Point mutations in a minibinder against a DUF3299 domain-containing protein

The target was a DUF3299 domain-containing protein from Flavobacteriales, and the sequence shown may be one domain of it. The chosen site posed a mixed chemical problem. Greasy side chains, several of them aromatic, lay close to acidic residues and to loops whose exposed backbone could form hydrogen bonds. A binder therefore had to bury nonpolar surface without stranding charged or polar groups. The starting point was a 66-residue minibinder, which was altered by one mutation at a time. All structures and all rankings described here were computed from predicted interfaces; none of them was measured.

Target sequence: MRKILFSLLVICFAQGAFAQKQLVWQLLGMTTYQTDPGDSGELNYSPQFPAVLETQFEGEEVVISGYLIPIDLEAGKYALSKNPFTSCFFCGNAGPETVMELHFSENPGRFATDEYLMIKGTLQLNRNGSGLFFVLRNAEIHG

Starting minibinder sequence: SYKLLQEIEVPTKKGIFLAQVVEDEDGKYYLRMKRKKTGKIVMELPVKNPEQGLNPNFLQIFKLIQ

Computed backbone of the complex, before any changes:
């Protein structure tokens, strides 16, 4: 292979493959957990994350699609959900593995209820037992 | 301008919220989350019926994200 062709392939890789790993709800849904009652009447979770999530996705920039739900607009708290809020948010065995917390880098503005969006952000796994399992930091709408 | 149908207290690590199900003049239902101390509405989303608004799974997610 000529050195010129190798250099061009490296540049193409740097531009195309660098940005994002695709995260899917099927992988997040492999997370299992135990529940323990808290002393204050809270419900605490002890999550067990799949090894791929911990070794290949934690701390990485990812993209994932889901339904945007404003939870507390005053505090800037948003969730991305596997299921739409108005129709089937609570269908089946929906639990904490079906939602993630979004920390937007900038206020995302107004959205229609159950707007389906692709979100980019840095994946954080939360093990403290009193918060959501998945968090996207520096979140932004991809596109 | 809305009719209050149901209200429960939702204790969280960030204080007590009120989960309210309200009905507008057209008969549409909404879930409204309000800080108890200030009365400030932090969320309002349409729901198909009052039971959907007070769903325990949603209230648990609301508590966890606070």
């Amino acid at each position: 292979m000529r050195k010129i062709l190798f250099s061009l392939l490296v540049i193409c890789f740097a531009q195309g493959a660098f940005a994002q790993k695709q995260l899917v709800w099927q992988l997040l849904g492999m997370t299992t957990y135990q529940t323990d009652p808290g002393d204050s009447g809270e419900l605490n979770y002890s999550p067990q994350f799949p090894a791929v999530l911990e070794t290949q996705f934690e701390g990485e920039e990812v993209v994932i699609s889901g339904y945007l739900i404003p939870i507390d607009l005053e505090a800037g708290k948003y969730a991305l959900s596997k299921n739409p809020f108005t129709s089937c948010f609570f269908c089946g065995n929906a639990g904490p593995e079906t939602v993630m917390e979004l920390h937007f880098s900038e206020n995302p503005g107004r959205f229609a209820t159950d707007e389906y969006l692709m979100i980019k952000g840095t994946l954080q796994l939360n093990r403290n037992g009193s918060g959501l399992f998945f968090v996207l930091r520096n979140a932004e709408i991809h596109g | 301008s809305y009719k209050l149908l149901q209200e429960i207290e939702v204790p969280t690590k960030k204080g007590i919220f009120l989960a309210q199900v309200v009905e507008d003049e057209d008969g549409k239902y909404y879930l409204r989350m309000k800080r108890k101390k200030t009365g400030k509405i932090v969320m309002e989303l349409p729901v198909k019926n009052p039971e959907q608004g007070l769903n325990p799974n949603f209230l648990q997610i609301f508590k966890l994200i606070q």

On the target, Ile69, Pro70, Ile71, Phe85, Phe89, Phe90 and Leu132 supplied most of the nonpolar surface. Asp72, Glu74 and Glu101 supplied negative charge, and the loop from Gly129 to Leu132 offered backbone groups. The starting minibinder met this surface with two strands, a loop and a C-terminal helix. Each mutation was tried on the best design so far, called the current lead, and was kept only if it ranked higher.

The first trial tested p.Leu45Phe, on the fourth strand of the binder. Leu45 rested against the target's Pro70 and Phe85, a nonpolar contact near the middle of the interface. The mutation was far inferior by the score, and the current lead stayed unchanged. The model gave no reliable placement for the variant, so no new contacts could be read. The larger, rigid aromatic ring may not have fitted where leucine did.

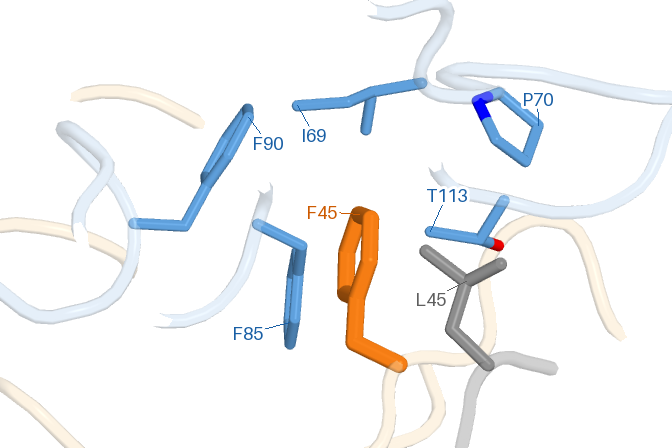
Close-up of p.Leu45Phe, with the old side chain in gray, the new one in orange and the target's Ile69, Pro70, Phe85, Phe90 and Thr113 in blue. Dashes in these pictures mark polar contacts in a single prediction; the text goes by what most predictions agree on, which may be fewer bonds.

The next trial examined p.Lys48Ser in a binder loop. Lys48 made only marginal contact with the target's Thr86 and Ser87. By the score the variant was level with the current lead, which was retained. Ser48 formed a hydrogen bond to the backbone of Thr86. Exchanging a loose contact for one small polar contact probably changed little overall.

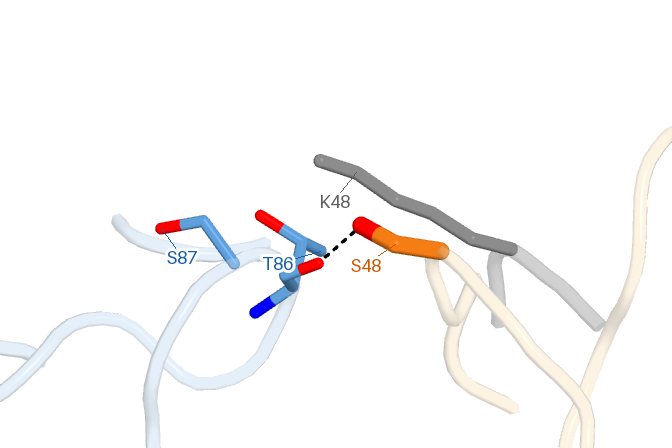
Close-up of p.Lys48Ser, with the target's Thr86 and Ser87 drawn.

Attention then moved to the binder's helix with p.Phe58Leu. Phe58 sat among the target's Ile71, Phe85 and Phe89. The mutation proved inferior by the score and was not carried forward. Leu58 touched Phe85 and Phe90 instead, and the binder's Asn55 gained a contact with Cys91. Contacts from Pro46 to Thr113 and from Val47 to Phe85 disappeared, as did the hydrogen bond from Gln52 to the backbone of Phe85. Leucine is nonpolar but smaller and not aromatic, so it probably filled this aromatic pocket less well.

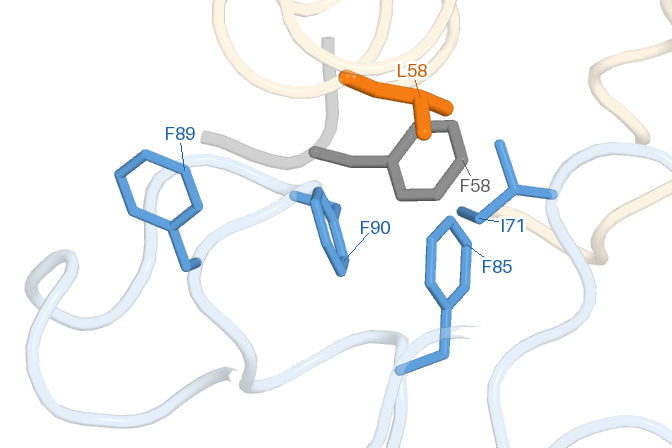
Close-up of p.Phe58Leu, with the target's Ile71, Phe85, Phe89 and Phe90 drawn.

Further along the same helix, the following trial introduced p.Leu64Gln. Leu64 lay against the target's Tyr45, Gly131 and Leu132. By the score the variant was superior, and Gln64 became part of the current lead. The new side chain contacted Ser130 and made a hydrogen bond to the backbone of Gly131. Elsewhere, Arg35 kept its salt bridge with Glu74 but lost the one with Asp72, while Gln52 gained Cys91 and lost its hydrogen bond to Phe85. A polar side chain probably suited this exposed glycine- and serine-containing loop better than leucine, although the shifts elsewhere may also have contributed.

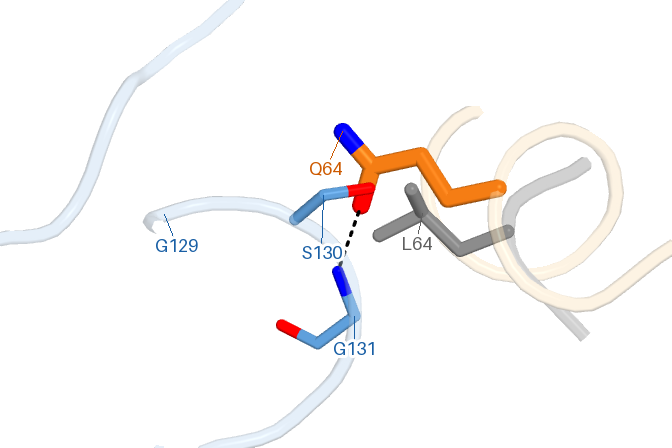
Close-up of p.Leu64Gln, with the old binder laid onto the new pose and the target's Gly129, Ser130 and Gly131 drawn.

With Gln64 in place, p.Gln52Asn was tested in the binder's loop. Gln52 touched the target's Thr86 and Cys91 and formed a hydrogen bond to the backbone of Thr86. The mutation was inferior by the score, leaving the current lead as it was. Asn52 held no steady contact with the target. Asparagine carries the same amide group on a shorter side chain, so it may simply have fallen short.

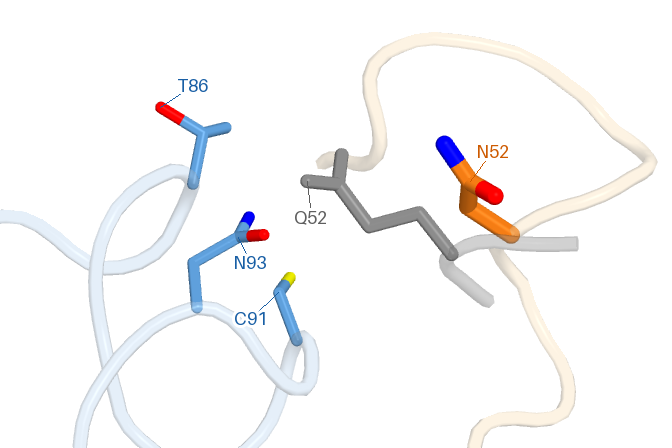
Close-up of p.Gln52Asn, with the target's Thr86, Cys91 and Asn93 drawn.

A more peripheral site was probed by p.Phe17Met, on the binder's second strand. Phe17 only grazed the target's Asp72. Even so, the variant ranked inferior by the score and was set aside. Met17 made no steady contact. So slight a change at the interface does not account for the result, and the cause remains open.

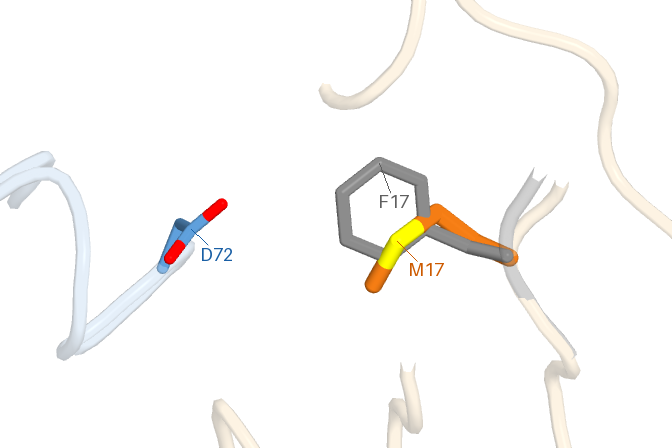
Close-up of p.Phe17Met, with the target's Asp72 drawn.

The next mutation, p.Ile61Gly, removed a whole side chain from the helix. Ile61 was buried against the target's Phe90, Gly131 and Leu132. The result was far inferior by the score, and Ile61 was kept. Gly61 had only faint contact with Phe89 and Phe90. Phe58 also lost Ile71, Gln64 lost its hydrogen bond to Gly131, and Arg35 lost its packing contact with Glu74. Glycine has no side chain to cover nonpolar surface, which probably explains much of the loss.

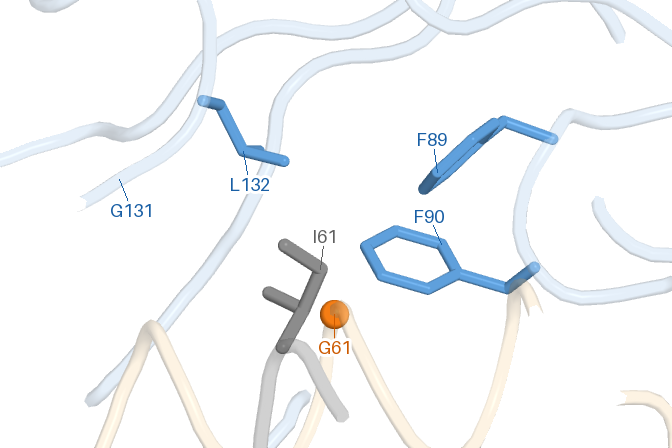
Close-up of p.Ile61Gly, with the target's Phe89, Phe90, Gly131 and Leu132 drawn.

In a loop facing the acidic edge of the site, p.Lys40His was examined. Lys40 formed a salt bridge with the target's Glu74 and lay against it. The variant was no different from the current lead by the score, so lysine remained. His40 made a hydrogen bond to Glu74, while Arg35 no longer packed against that residue. Both side chains can offer a polar partner to a carboxylate, which may be why the exchange was nearly neutral.

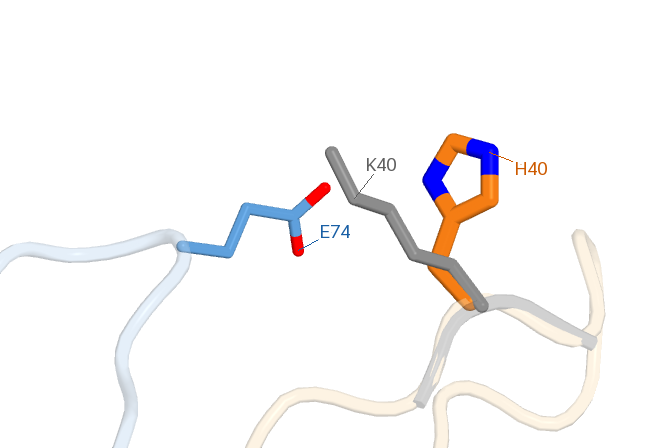
Close-up of p.Lys40His, with the target's Glu74 drawn.

The third strand was then tested with p.Leu31Val. Leu31 reached the target's Phe85 only at its margin. The score did not separate this variant from the current lead, and leucine stayed. Val31 made a fuller contact with Phe85, while Gln52 lost its contact with Cys91. The two changes may have offset each other, since both residues at position 31 are nonpolar and differ little in size.

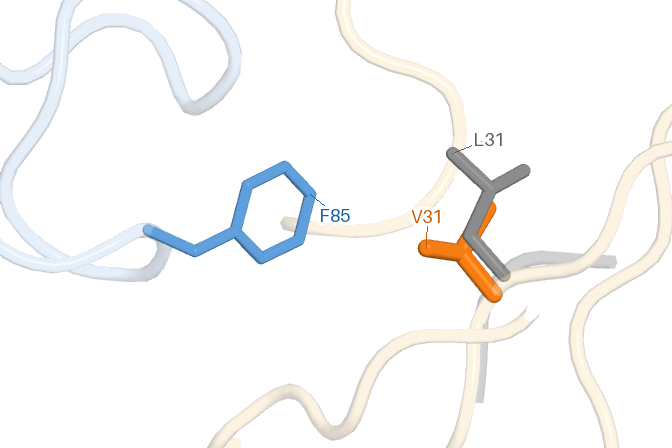
Close-up of p.Leu31Val, with the target's Phe85 drawn.

At the last residue of the binder, the mutation was p.Gln66Met. Gln66 lay at the edge of contact with the target's Asp72. The variant came out inferior by the score, and glutamine was retained. Met66 pressed more closely against Asp72, but Arg35 and Val42 both lost packing contacts with Glu74. More contact was not an advantage here, perhaps because a nonpolar side chain is a poor partner for a charged aspartate.

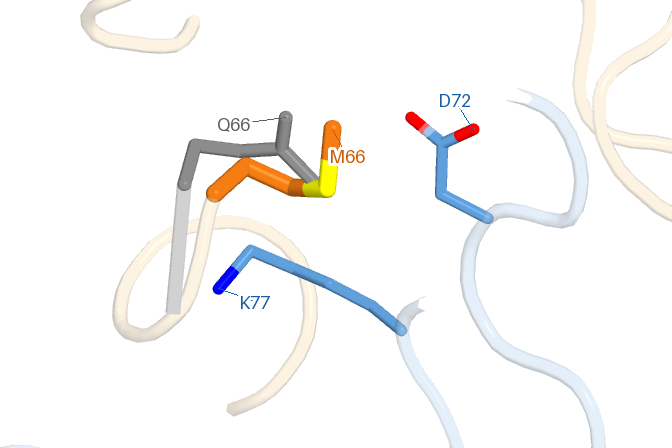
Close-up of p.Gln66Met, with the target's Asp72 and Lys77 drawn.

Near the start of the helix, p.Asn57Ser was tried. Asn57 made a hydrogen bond to the backbone of the target's Phe89 and also rested against Phe89 and Phe90. By the score the mutation was far inferior, so Asn57 stayed. The model did not settle on a dependable position for the variant, and its contacts could not be judged. Serine is polar too, but it is shorter and may not have replaced both roles of asparagine.

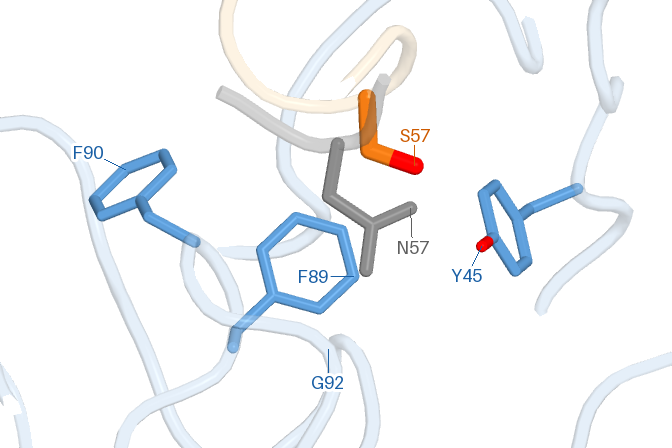
Close-up of p.Asn57Ser, with the target's Tyr45, Phe89, Phe90 and Gly92 drawn.

A reversal of charge followed on the third strand, p.Arg35Glu. Arg35 formed a salt bridge with the target's Glu74 and packed against it. The variant was inferior by the score and was not adopted. Glu35 had no lasting contact with the target, and Gln52 lost its packing against Thr86. Placing a negative side chain near Glu74 probably replaced attraction with repulsion.

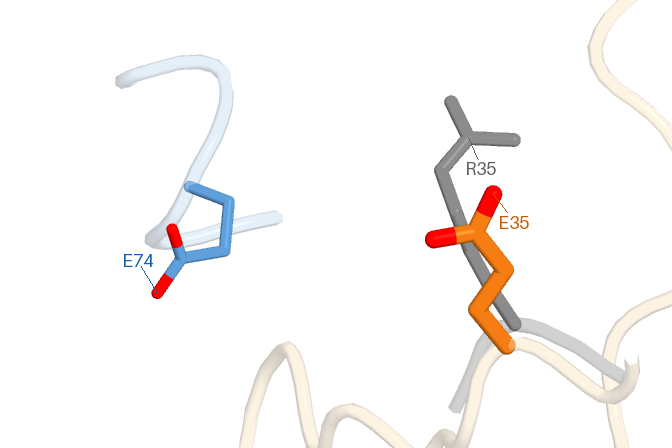
Close-up of p.Arg35Glu, with the target's Glu74 drawn.

Positive charge was instead added to the helix by p.Ile65Arg. Ile65 lay against the target's Ile71 and against Glu101. The outcome was far inferior by the score, and isoleucine was kept. Arg65 did form a salt bridge with Glu101, but the contact with Ile71 was gone. Gln52 also lost its packing on Thr86, and Gln64 lost Ser130. The new ion pair probably did not repay the cost of putting a charged group where a nonpolar one had been buried.

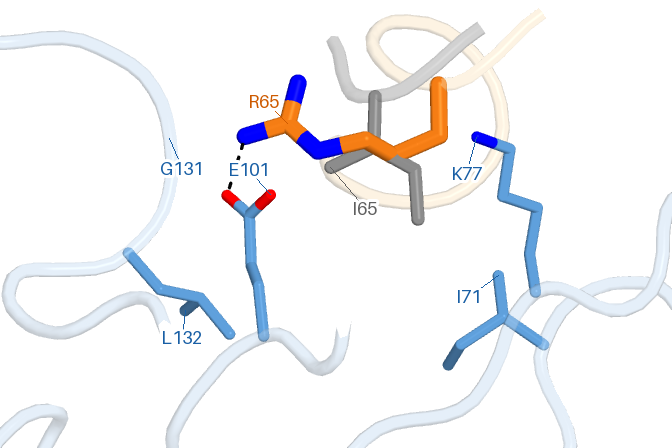
Close-up of p.Ile65Arg, with the target's Ile71, Lys77, Glu101, Gly131 and Leu132 drawn.

Position 52 was revisited with p.Gln52His. In the current lead, Gln52 still bonded to the backbone of the target's Thr86 and touched Thr86 and Cys91. The histidine variant was inferior by the score, and the current lead did not change. His52 had no steady contact, and the neighboring Lys48 lost its packing on Thr86. Like asparagine before it, histidine is polar but did not reproduce the contacts of glutamine, which suggests that polarity alone was not enough.

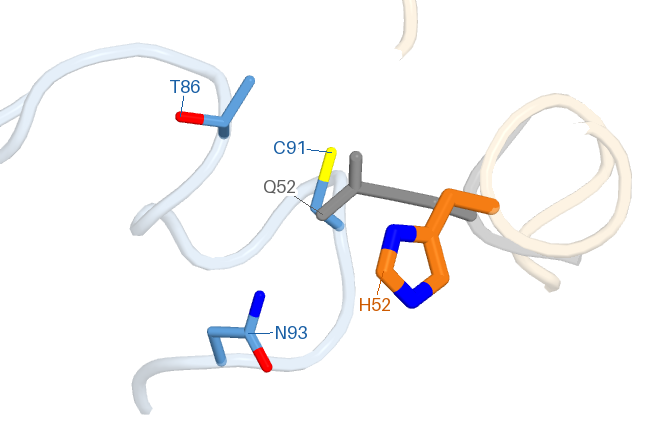
Close-up of p.Gln52His, with the target's Thr86, Cys91 and Asn93 drawn.

Position 31 was also revisited, this time with p.Leu31Phe. Leu31 still had only marginal contact with the target's Phe85. The mutation was superior by the score, and Phe31 joined Gln64 in the current lead. Its own contact with Phe85 remained marginal. The binder's Phe62 gained Asp72, whereas Arg35 and Lys40 lost packing on Glu74 and Lys48 lost Thr86. These contacts do not clearly explain the gain; a larger aromatic side chain near Phe85 may have helped in a way they do not capture.

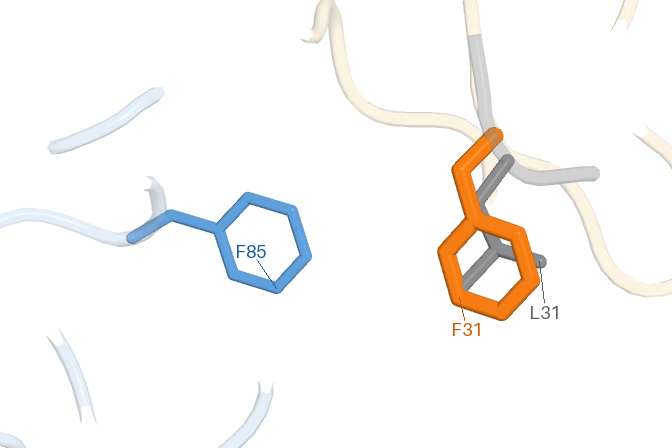
Close-up of p.Leu31Phe, with the target's Phe85 drawn.

On this updated background, p.Asn57Val was tested. Asn57 kept its hydrogen bond to the backbone of the target's Phe89 and its packing against the same residue. The variant was far inferior by the score, and asparagine remained. Val57 still rested against Phe89 but made no hydrogen bond. The backbone of the binder's Ile65 gained a hydrogen bond to Lys77, and Phe62 lost Asp72. Because valine kept the packing, the missing polar contact is a likely reason for the drop.

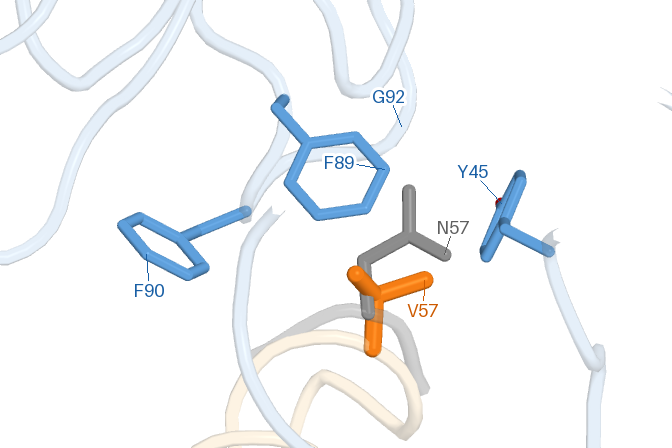
Close-up of p.Asn57Val, with the target's Tyr45, Phe89, Phe90 and Gly92 drawn.

The aromatic position on the helix was tested again with p.Phe58His. Phe58 now contacted the target's Ile71 and Phe90. This mutation was far inferior by the score, so phenylalanine was kept. The prediction offered no trustworthy arrangement from which to read new contacts. Histidine is aromatic but smaller and more polar, and it was probably poorly suited to such a nonpolar pocket.

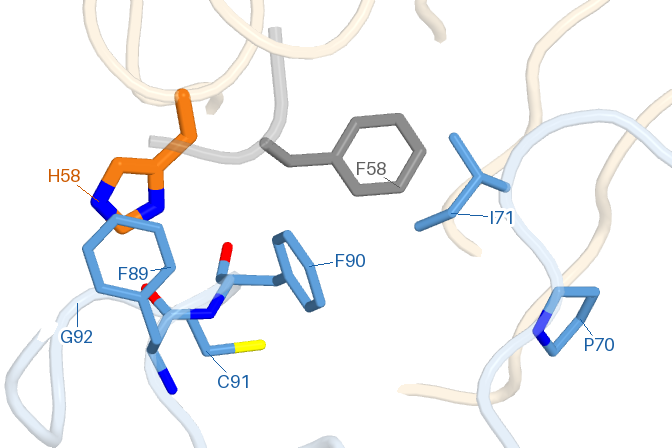
Close-up of p.Phe58His, with the variant laid onto the earlier design's pose and the target's Pro70, Ile71, Phe89, Phe90, Cys91 and Gly92 drawn.

The last trial placed an aromatic residue on the fourth strand, p.Glu44Phe. Glu44 had no steady contact with the target. The variant was on a par with the current lead by the score and was not carried forward. Phe44 came only marginally near the target's Phe111. Lys40 regained packing on Glu74, Lys48 regained Thr86, and Gln52 regained its hydrogen bond to the backbone of Thr86. Those gains brought no visible benefit in the ranking, and the contacts do not show why.

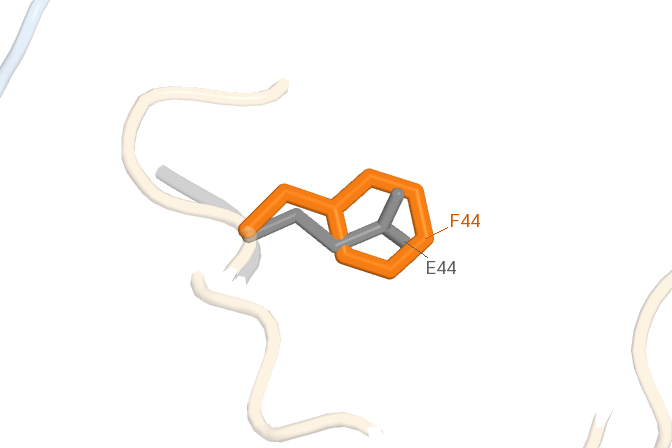
Close-up of p.Glu44Phe, where no target residue is close enough to be drawn.

The best design overall was therefore the starting minibinder carrying p.Leu64Gln and p.Leu31Phe. It was far superior to the start by the score, and its interface was predicted with confidence.

Final minibinder sequence: SYKLLQEIEVPTKKGIFLAQVVEDEDGKYYFRMKRKKTGKIVMELPVKNPEQGLNPNFLQIFKQIQ

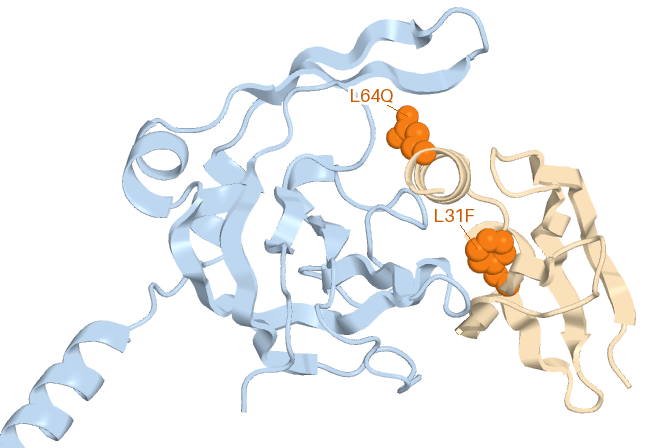
The whole final complex, with the target in pale blue, the binder in pale orange and the side chains that differ from the start shown as orange spheres.

Taken together, the predictions favored a binder with a firm nonpolar core and polar groups at selected points around it. On the helix, position 58 favored phenylalanine over both leucine and histidine, facing the target's Ile71 and Phe90. Positions 61 and 65 favored isoleucine: glycine left the first empty, and arginine brought charge to the second. Leucine was favored at position 45 against Pro70 and Phe85, where phenylalanine fared far worse.

Polar contacts mattered where they met the target's backbone. Asn57 was favored beside Phe89, and neither serine nor valine replaced it. Gln52 was favored near Thr86 over asparagine and histidine, and Gln64 over leucine beside Ser130 and Gly131. Near the acidic residues, the predictions favored positive Arg35 over glutamate and polar Gln66 over methionine, while position 40 accepted lysine or histidine about equally.

Some lessons are less certain. Phenylalanine was favored at position 31, where leucine and valine ranked alike, and at position 17 over methionine, but the contacts explain neither preference. Positions 44 and 48 tolerated the changes tried. For this target, the predictions advise against emptying the nonpolar core, burying charge within it, placing negative charge near Glu74, or giving up the side-chain hydrogen bond to the backbone of Phe89.